Student: The target is the pyocin immunity protein from Pseudomonas, with this sequence: MNAQQLESYLDNLGRPHAELVAEGVVPAVDFIEVYPGAWTLYLEPVPGLYLCFWAENKQFESVIVSLAETATAKTVYKHKLPDPYVECVTRDVALNVLGEPFESKGPFKMPLPMGEVGGWDKFHLLDQKYPGIIALFKYDVAMNVTGVAFALEQTGFDRMRDEVKRQAGE

The starting minibinder is: MSKIFVTVEKYESEDGDRYAVRFYDESGLLIDFLVDIDAEIVEDILAELGLELDEEKNVQEFDALMNFN

Predicted starting complex, target first:
Amino acid sequence: MNAQQLESYLDNLGRPHAELVAEGVVPAVDFIEVYPGAWTLYLEPVPGLYLCFWAENKQFESVIVSLAETATAKTVYKHKLPDPYVECVTRDVALNVLGEPFESKGPFKMPLPMGEVGGWDKFHLLDQKYPGIIALFKYDVAMNVTGVAFALEQTGFDRMRDEVKRQAGE
Amino acid sequence: MSKIFVTVEKYESEDGDRYAVRFYDESGLLIDFLVDIDAEIVEDILAELGLELDEEKNVQEFDALMNFN
């Protein structure tokens, strides 16, 4: 696993799992189903790197990278992120390298066991390479980056919520 | 305060009813989640957010507000 392989996953966000297997982008292995009937399914190619699929349609919708241990994530990704994200180890560096996020939240006191967290920033993955992809940077209370999620702007959760609003007819 | 979405799912396990709690930002991106927890833990989580668990429902969605620091 290296930065190039991670970029390959980012290039393939939005594609159905069956196509990715057929093209050798992801291995032909069983999904991790964290609990029965979960809305999302996962592949874990290496510890701390998660490929997330919406269970209903098997659309590849996010790449989740754990960069530090937290109350909810004990496994850490030990390889490099692609440039320029590899440099972004604290919030100050992330802002300097990536510019102004389109959304910033926190710091917060979340319910236990999560507790106090630094919040998160959302960046567009700018330019023509990754249209419609967001990078969500999560921080601890000291503003160290604990994780990054690269995700479609609209996921299965968004579609499910939009369907509920549409059926309410209001 | 900042608005988030919280979802609670109840599922059957060999150990009885278990829960998954998901936290989403206001645009629907997953922030964090907990799984394989019991109703007492979910009640404590929801109580910190001013919310209440309905143990009769399999799926529950909440709008919640988080405190600023």

All structures and binding outcomes here come from computational prediction rather than measurement.

Should I prioritize E12F when choosing which binders to make?

Tutor: There is no particular reason to, as predicted binding is about the same. Binder position 12, on the first strand, only grazes target P36 with either side chain, so the new ring has little to rest against. We keep the starting design as the parent sequence.

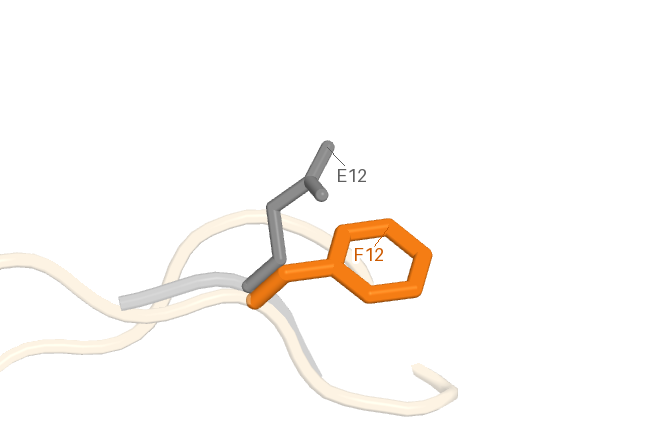
E12F, with no target residue near enough to draw; close-ups show old side chains in gray, new ones in orange and target residues in blue. The close-ups each come from a single predicted structure, whose polar contacts are dashed; the text goes by what most predictions agree on, which may be fewer bonds.

Student: Tell me whether the mutant with F5W, S27Y and G28W gains or loses affinity.

Tutor: It loses a great deal of predicted affinity. Binder F5 lies against target R161, whereas W5 finds no stable contact. In the binder's loop, Y27 trades a hydrogen bond to target K122 for contact with E103, and W28 reaches target F157 and R161. Binder T7 and E9 both lose target W39, so the added bulk may displace the first strand. We drop all three changes.

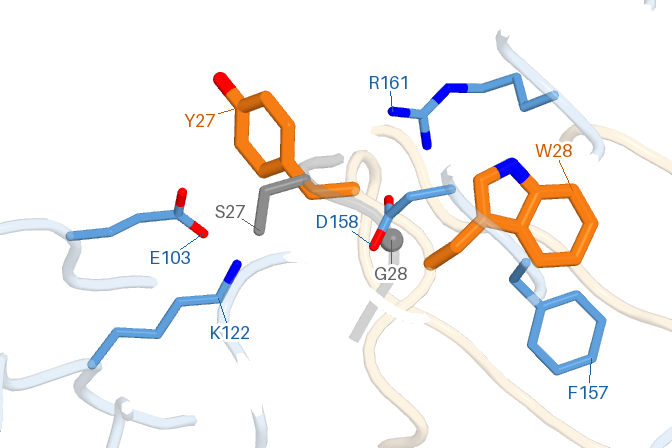
S27Y and G28W, with target E103, K122, F157, D158 and R161.

Student: Would Y24F with L29I bind less well than the parent sequence?

Tutor: No, it is predicted to bind about as well. On the binder's second strand, F24 meets target F157 just as tyrosine does, suggesting the hydroxyl is dispensable. Binder I29 retains target I134 and L136 while exchanging K122 for A151. Neither conservative change is kept.

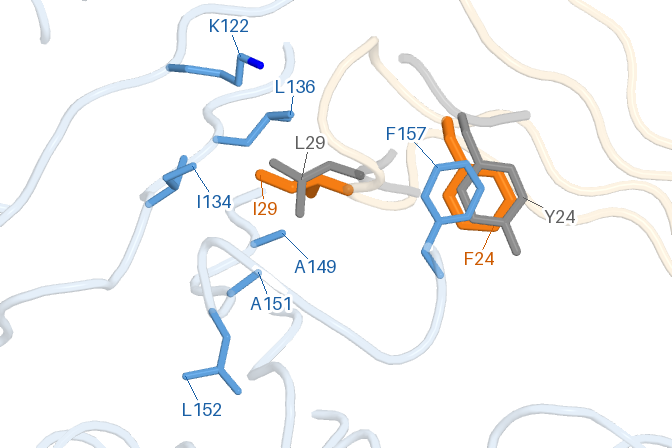
Y24F and L29I, with target K122, I134, L136, A151 and F157.

Student: Should I prioritize L29S with L30F?

Tutor: Yes, predicted binding rises. Binder L29 rests against target K122, I134 and L136, while S29 gives up that nonpolar contact and hydrogen-bonds to K122. Binder S27 switches its hydrogen bond from target K122 to E103, and binder E26 no longer sits near the like charge of E103. Position 30 only brushes the target, at Y42 before and L136 after. The loop may suit these charged neighbors better, though neither change can take sole credit. This mutant becomes the parent sequence.

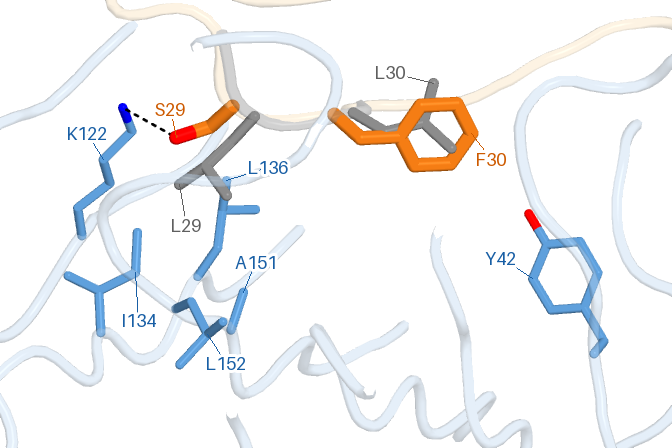
L29S and L30F, with target Y42, K122, I134 and L136.

Student: Does F30L with F33D gain or lose affinity?

Tutor: It loses affinity in the prediction. Reverting binder position 30 leaves its faint contact with target L136 intact. On the third strand, F33 covers target V34, whereas D33 merely skims T72. Binder Y11 also loses target P36, and binder R22 loses W39 and T40. A carboxylate is probably a poor substitute for a ring beside valine, though the reversion may contribute. Both changes are dropped.

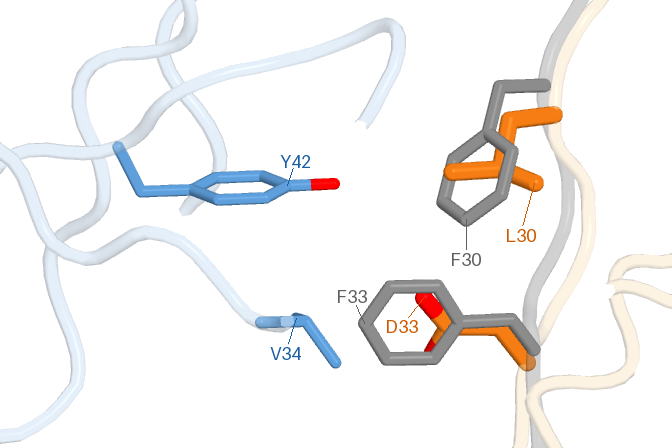
F30L and F33D, with target V34 and Y42.

Student: Would N69H bind less well than the parent sequence?

Tutor: No, about as well, according to the model. The binder's last residue gives up a hydrogen bond to target E116 and only lightly touches P107 and F108. That bond seems to matter little, as is common at a chain end. We keep N69.

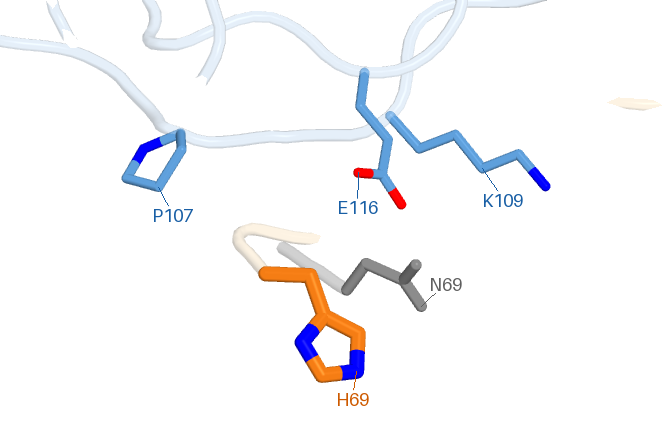
N69H, with target P107, K109 and E116.

Student: Should I prioritize the mutant with R22I, D32T and L49Y?

Tutor: No, predicted binding falls sharply, and the model cannot place this binder reliably. In the parent sequence, R22 hydrogen-bonds to target Y35 and T40 and lies against W39. Binder D32 hydrogen-bonds to target T72, touches M114 and forms a salt bridge with K138, while binder L49, on the helix, meets target P111. Three contact sites change together, so the cause is unresolved, and we keep none of the changes.

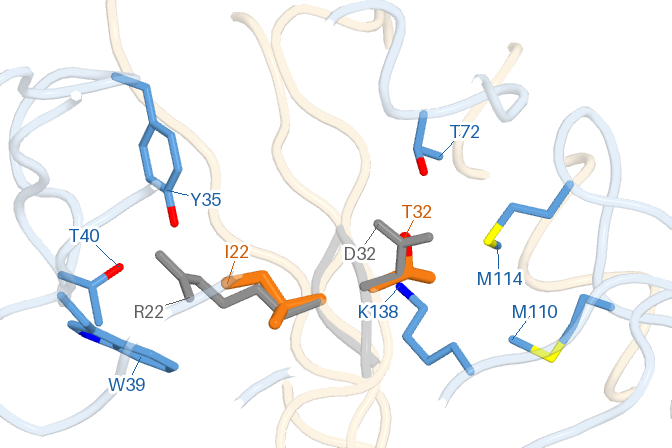
R22I and D32T laid onto the parent sequence's pose, with target Y35, W39, T40, T72, M114 and K138.

Student: Tell me whether S29G, E61P and M66Y together gain or lose affinity.

Tutor: They lose predicted affinity. On the binder's fourth strand, Y66 extends methionine's contact with target F108 and M110 to K109 and P111, adding hydrogen bonds to the target backbone. Binder P61 reaches target V164, where glutamate only grazes M160. However, G29 loses the bond to target K122, and proline lacks the backbone NH used in strand pairing. Those costs may outweigh the new contacts. The parent sequence stands.

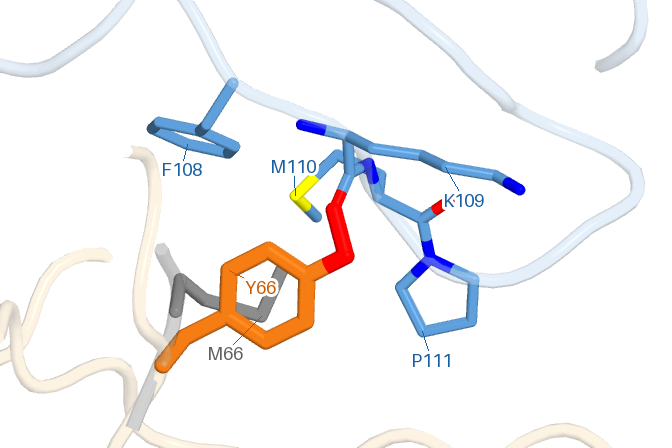
M66Y, with target F108, K109, M110 and P111.

Student: Would E9H bind less well than the parent sequence?

Tutor: No, it is predicted to bind better. Binder E9, on the first strand, lies against target Y35 and W39 and hydrogen-bonds to Y35. Histidine loses that bond but keeps both contacts, and a compact, mostly neutral ring plausibly suits these aromatics better than a carboxylate. Elsewhere, binder F30 gains target I64 and binder D25 bonds to W120, while binder R22 and T7 lose some contact. We carry E9H forward.

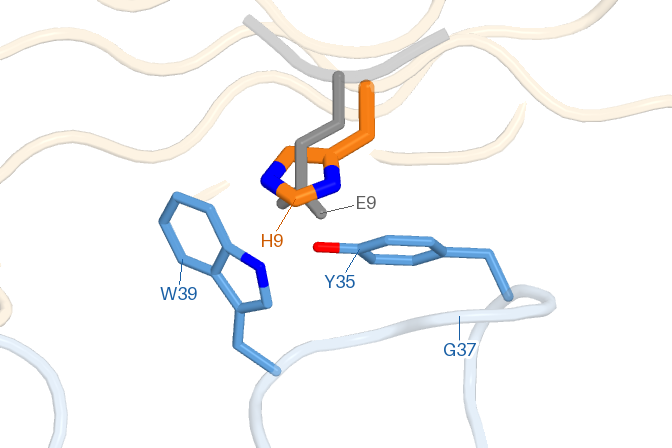
E9H, with target Y35, G37 and W39.

Student: Should I prioritize R22N with D25T and I41E?

Tutor: Yes, the prediction is for stronger binding. Binder R22 now only brushes target Y35 and T40, whereas N22 hydrogen-bonds to Y35. In the loop, D25 forms a salt bridge with target K122 but sits near the negative E103. T25 rests against target W120 and K122 and hydrogen-bonds to K122, presumably without that repulsion. Binder position 41, on the helix, has no lasting target contact either way. The contributions cannot be separated, and all three changes enter the parent sequence.

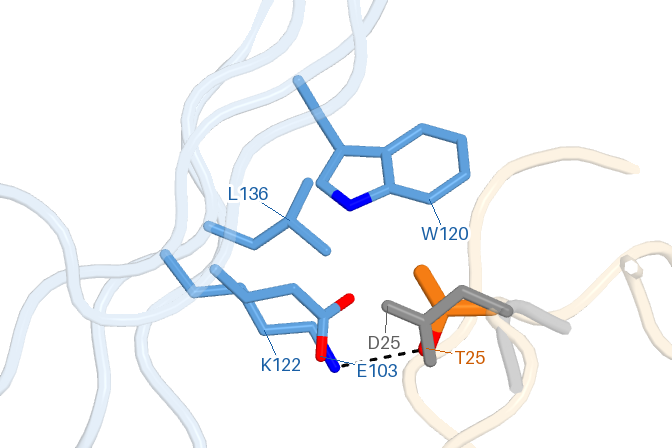
D25T, with target E103, W120, K122 and L136.

Student: Does Y11L gain or lose affinity?

Tutor: It loses heavily in the prediction. Binder Y11, on the first strand, spans target Y35 and P36, but leucine reaches only Y35. A new salt bridge between binder D63 and target R161 does not compensate. Aromatic faces pair well with proline rings, which may be why this single change costs so much. We keep Y11.

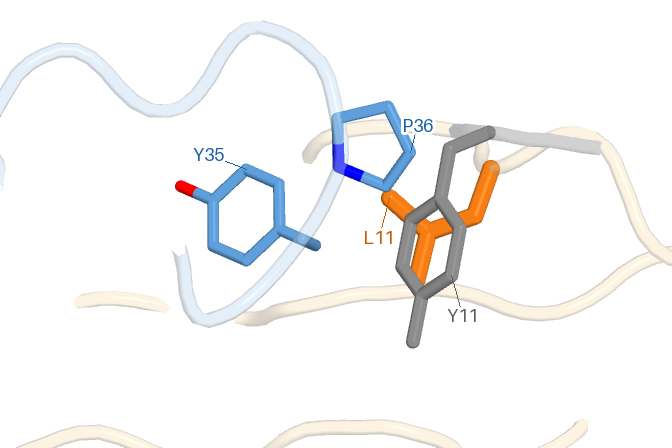
Y11L, with target Y35 and P36.

Student: Would I4K bind less well than the parent sequence?

Tutor: Yes, it is expected to bind less well. Binder I4, early in the first strand, lightly touches target M110 and W120, while lysine makes no consistent contact. Binder S2, E26 and F30 also lose their contacts with target K105, R161 and I64, respectively. A charge in these nonpolar surroundings may unsettle the binder's fit, so I4 stays.

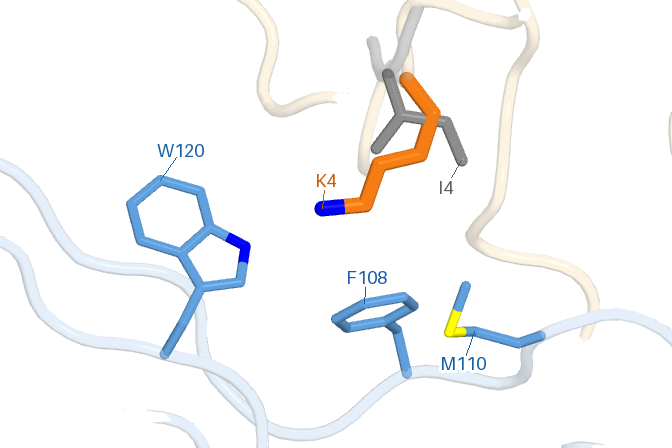
I4K, with target F108, M110 and W120.

Student: Should I prioritize H9Y with L34V?

Tutor: No, predicted binding falls. Binder Y9 keeps target Y35, touches G37 and hydrogen-bonds to the P36 backbone, but it loses W39, as does binder V59. On the third strand, binder V34 meets target P113 and M114 just as leucine does. The longer ring's loss of W39 is the likelier cause, although the changes come together. Neither is kept.

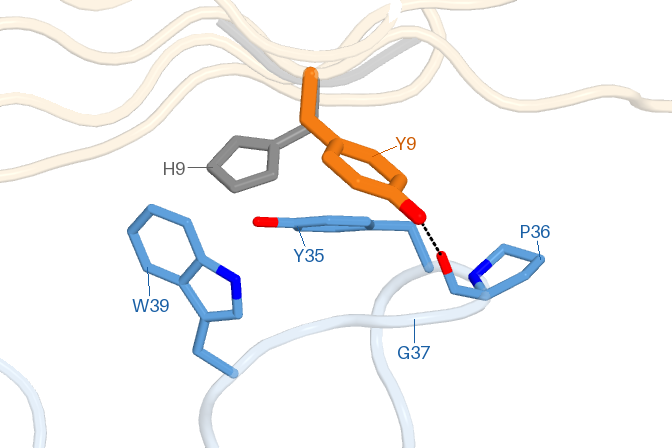
H9Y, with target Y35, P36, G37 and W39.

Student: Tell me whether E26Q gains or loses affinity.

Tutor: It loses modelled affinity. Either residue in this binder loop hydrogen-bonds through its backbone to target R161, so the direct contact does not explain the result. Binder I4 and M66 gain contacts, but S2 and F68 lose target K105, and F68 also loses W120. The negative charge might help near that lysine, despite forming no salt bridge in the parent sequence. We keep E26.

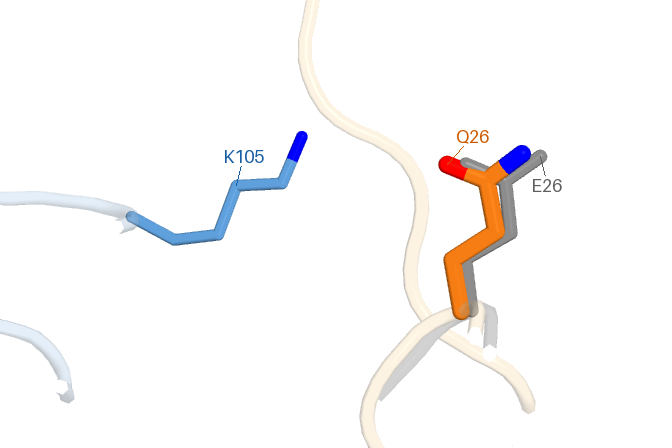
E26Q, with target K105.

Student: Would E48A with L49D bind less well than the parent sequence?

Tutor: Yes, weaker binding is predicted. Both original residues on the binder's helix lie against target P111, and E48 also hydrogen-bonds to the backbone of target L112. Neither replacement holds a contact, and binder N69 loses its backbone pairing with target P107. Alanine is probably too short and aspartate too polar to cover this proline-rich loop. Both changes are dropped.

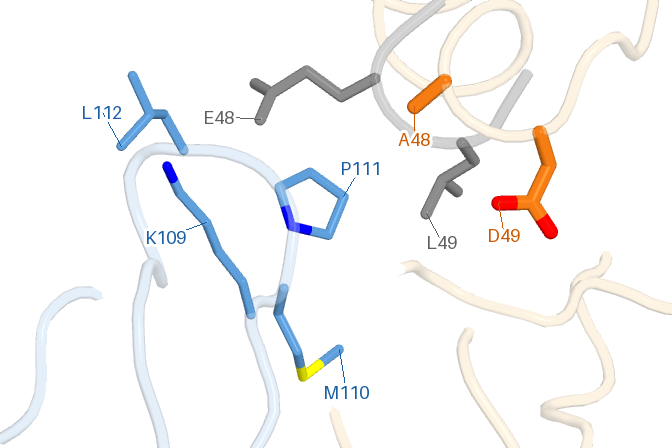
E48A and L49D, with target K109, M110, P111 and L112.

Student: Should I prioritize L34T with I45L?

Tutor: There is no particular reason to, since computed binding hardly moves. Binder L34 lies against target P113 and M114, whereas T34 only skims P113, and binder D32 loses M114 too. On the helix, L45 preserves isoleucine's contact with target P111. Position 34 appears fairly tolerant, unless L45 offsets a loss. The parent sequence stands.

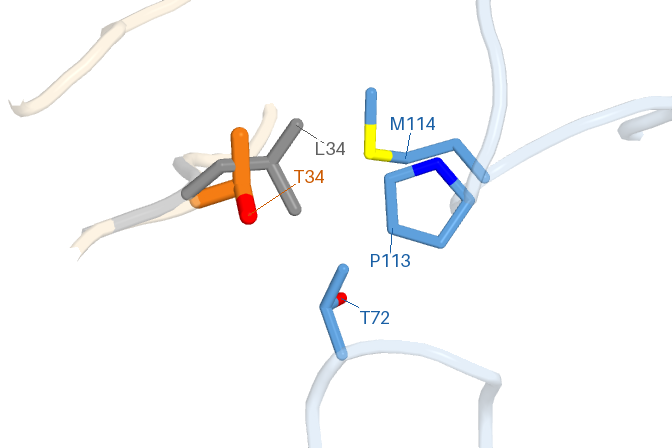
L34T, with target T72, P113 and M114.

Student: Does F5D with T25M gain or lose affinity?

Tutor: It is predicted to lose affinity. Binder D5 forms a salt bridge with target R161 but gives up phenylalanine's close fit against F157 and R161. Binder M25 touches target E103, W120 and K122, yet cannot make threonine's hydrogen bond to K122. Binder F68 also loses target K105 and F108. The salt bridge apparently fails to repay these losses, and we keep neither change.

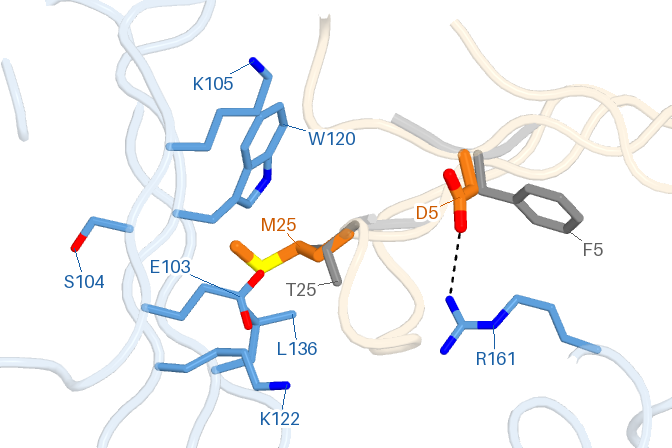
F5D and T25M, with target E103, K105, W120, K122 and R161.

Student: Would the mutant with F5Y, F23I and T25V bind less well than the parent sequence?

Tutor: Yes, far less well in the prediction. Binder Y5 keeps target F157 and R161 and adds W39. On the second strand, I23 meets the same target M110, P111 and M114 as phenylalanine, though perhaps less fully. Binder V25 retains target W120 but loses K122, having no hydroxyl. Binder E26, F30 and V59 also lose contacts. The missing hydrogen bond may contribute, but these contacts do not fully explain so large a drop. All three changes are dropped.

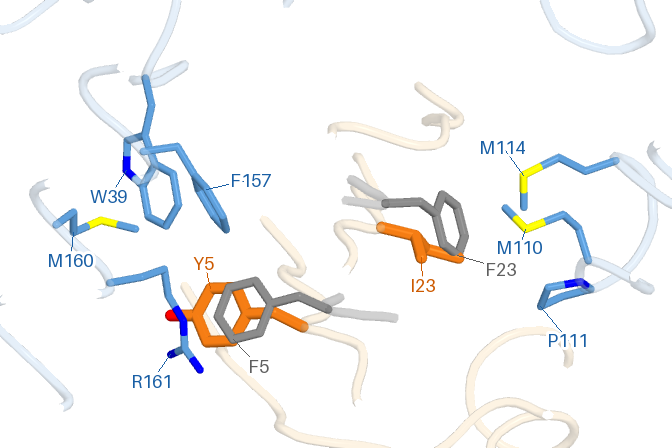
F5Y and F23I, with target W39, M110, P111, M114, F157 and R161.

Student: Which design is best overall, and what does this target want from a binder?

Tutor: The best carries E9H, R22N, D25T, L29S, L30F and I41E. It is predicted to bind far better than the starting design, with a confidently modelled interface. Its sequence is: MSKIFVTVHKYESEDGDRYAVNFYTESGSFIDFLVDIDAEEVEDILAELGLELDEEKNVQEFDALMNFN

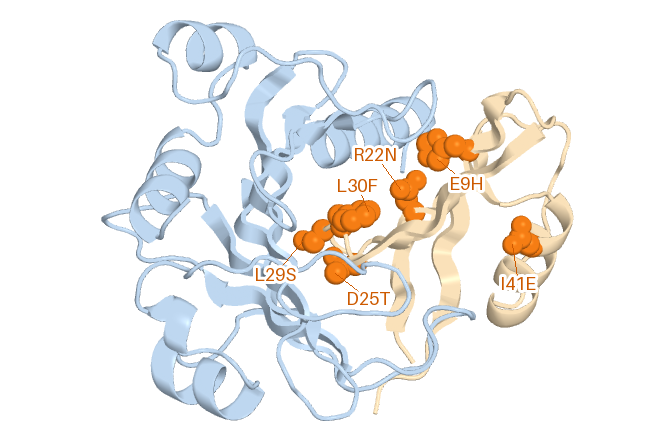
The final complex, with the target pale blue, the binder pale orange and side chains that differ from the start as orange spheres.

Tutor: Around target V34, Y35, P36 and W39, the predictions favor rings on the binder: H9, Y11 and F33, with N22 supplying a hydrogen bond. The evidence is clearest for positions 9 and 11, where single changes isolate the effect.

Near target E103 and K122, they favor small hydroxyl-bearing residues at binder positions 25, 27 and 29, with glutamate retained at 26. Binder F5 and an aromatic residue at 24 cover target F157, while I31 and F68 meet target W120, and D32 bonds to target T72. The target loop from F108 to M114 appears to want nonpolar cover from binder F23, I45, L49 and M66, plus the hydrogen bond from E48. Much of this rests on combined changes or on contacts never varied alone.

The predictions argue against lysine at binder position 4 and leucine at 11. More tentatively, they disfavor aspartate at 5, 33 or 49, bulky rings at 27 and 28, and removing the hydroxyl at 25 or 29. Positions 12, 34 and 69 look more forgiving, and added contacts help little if they come at the expense of those already holding the interface.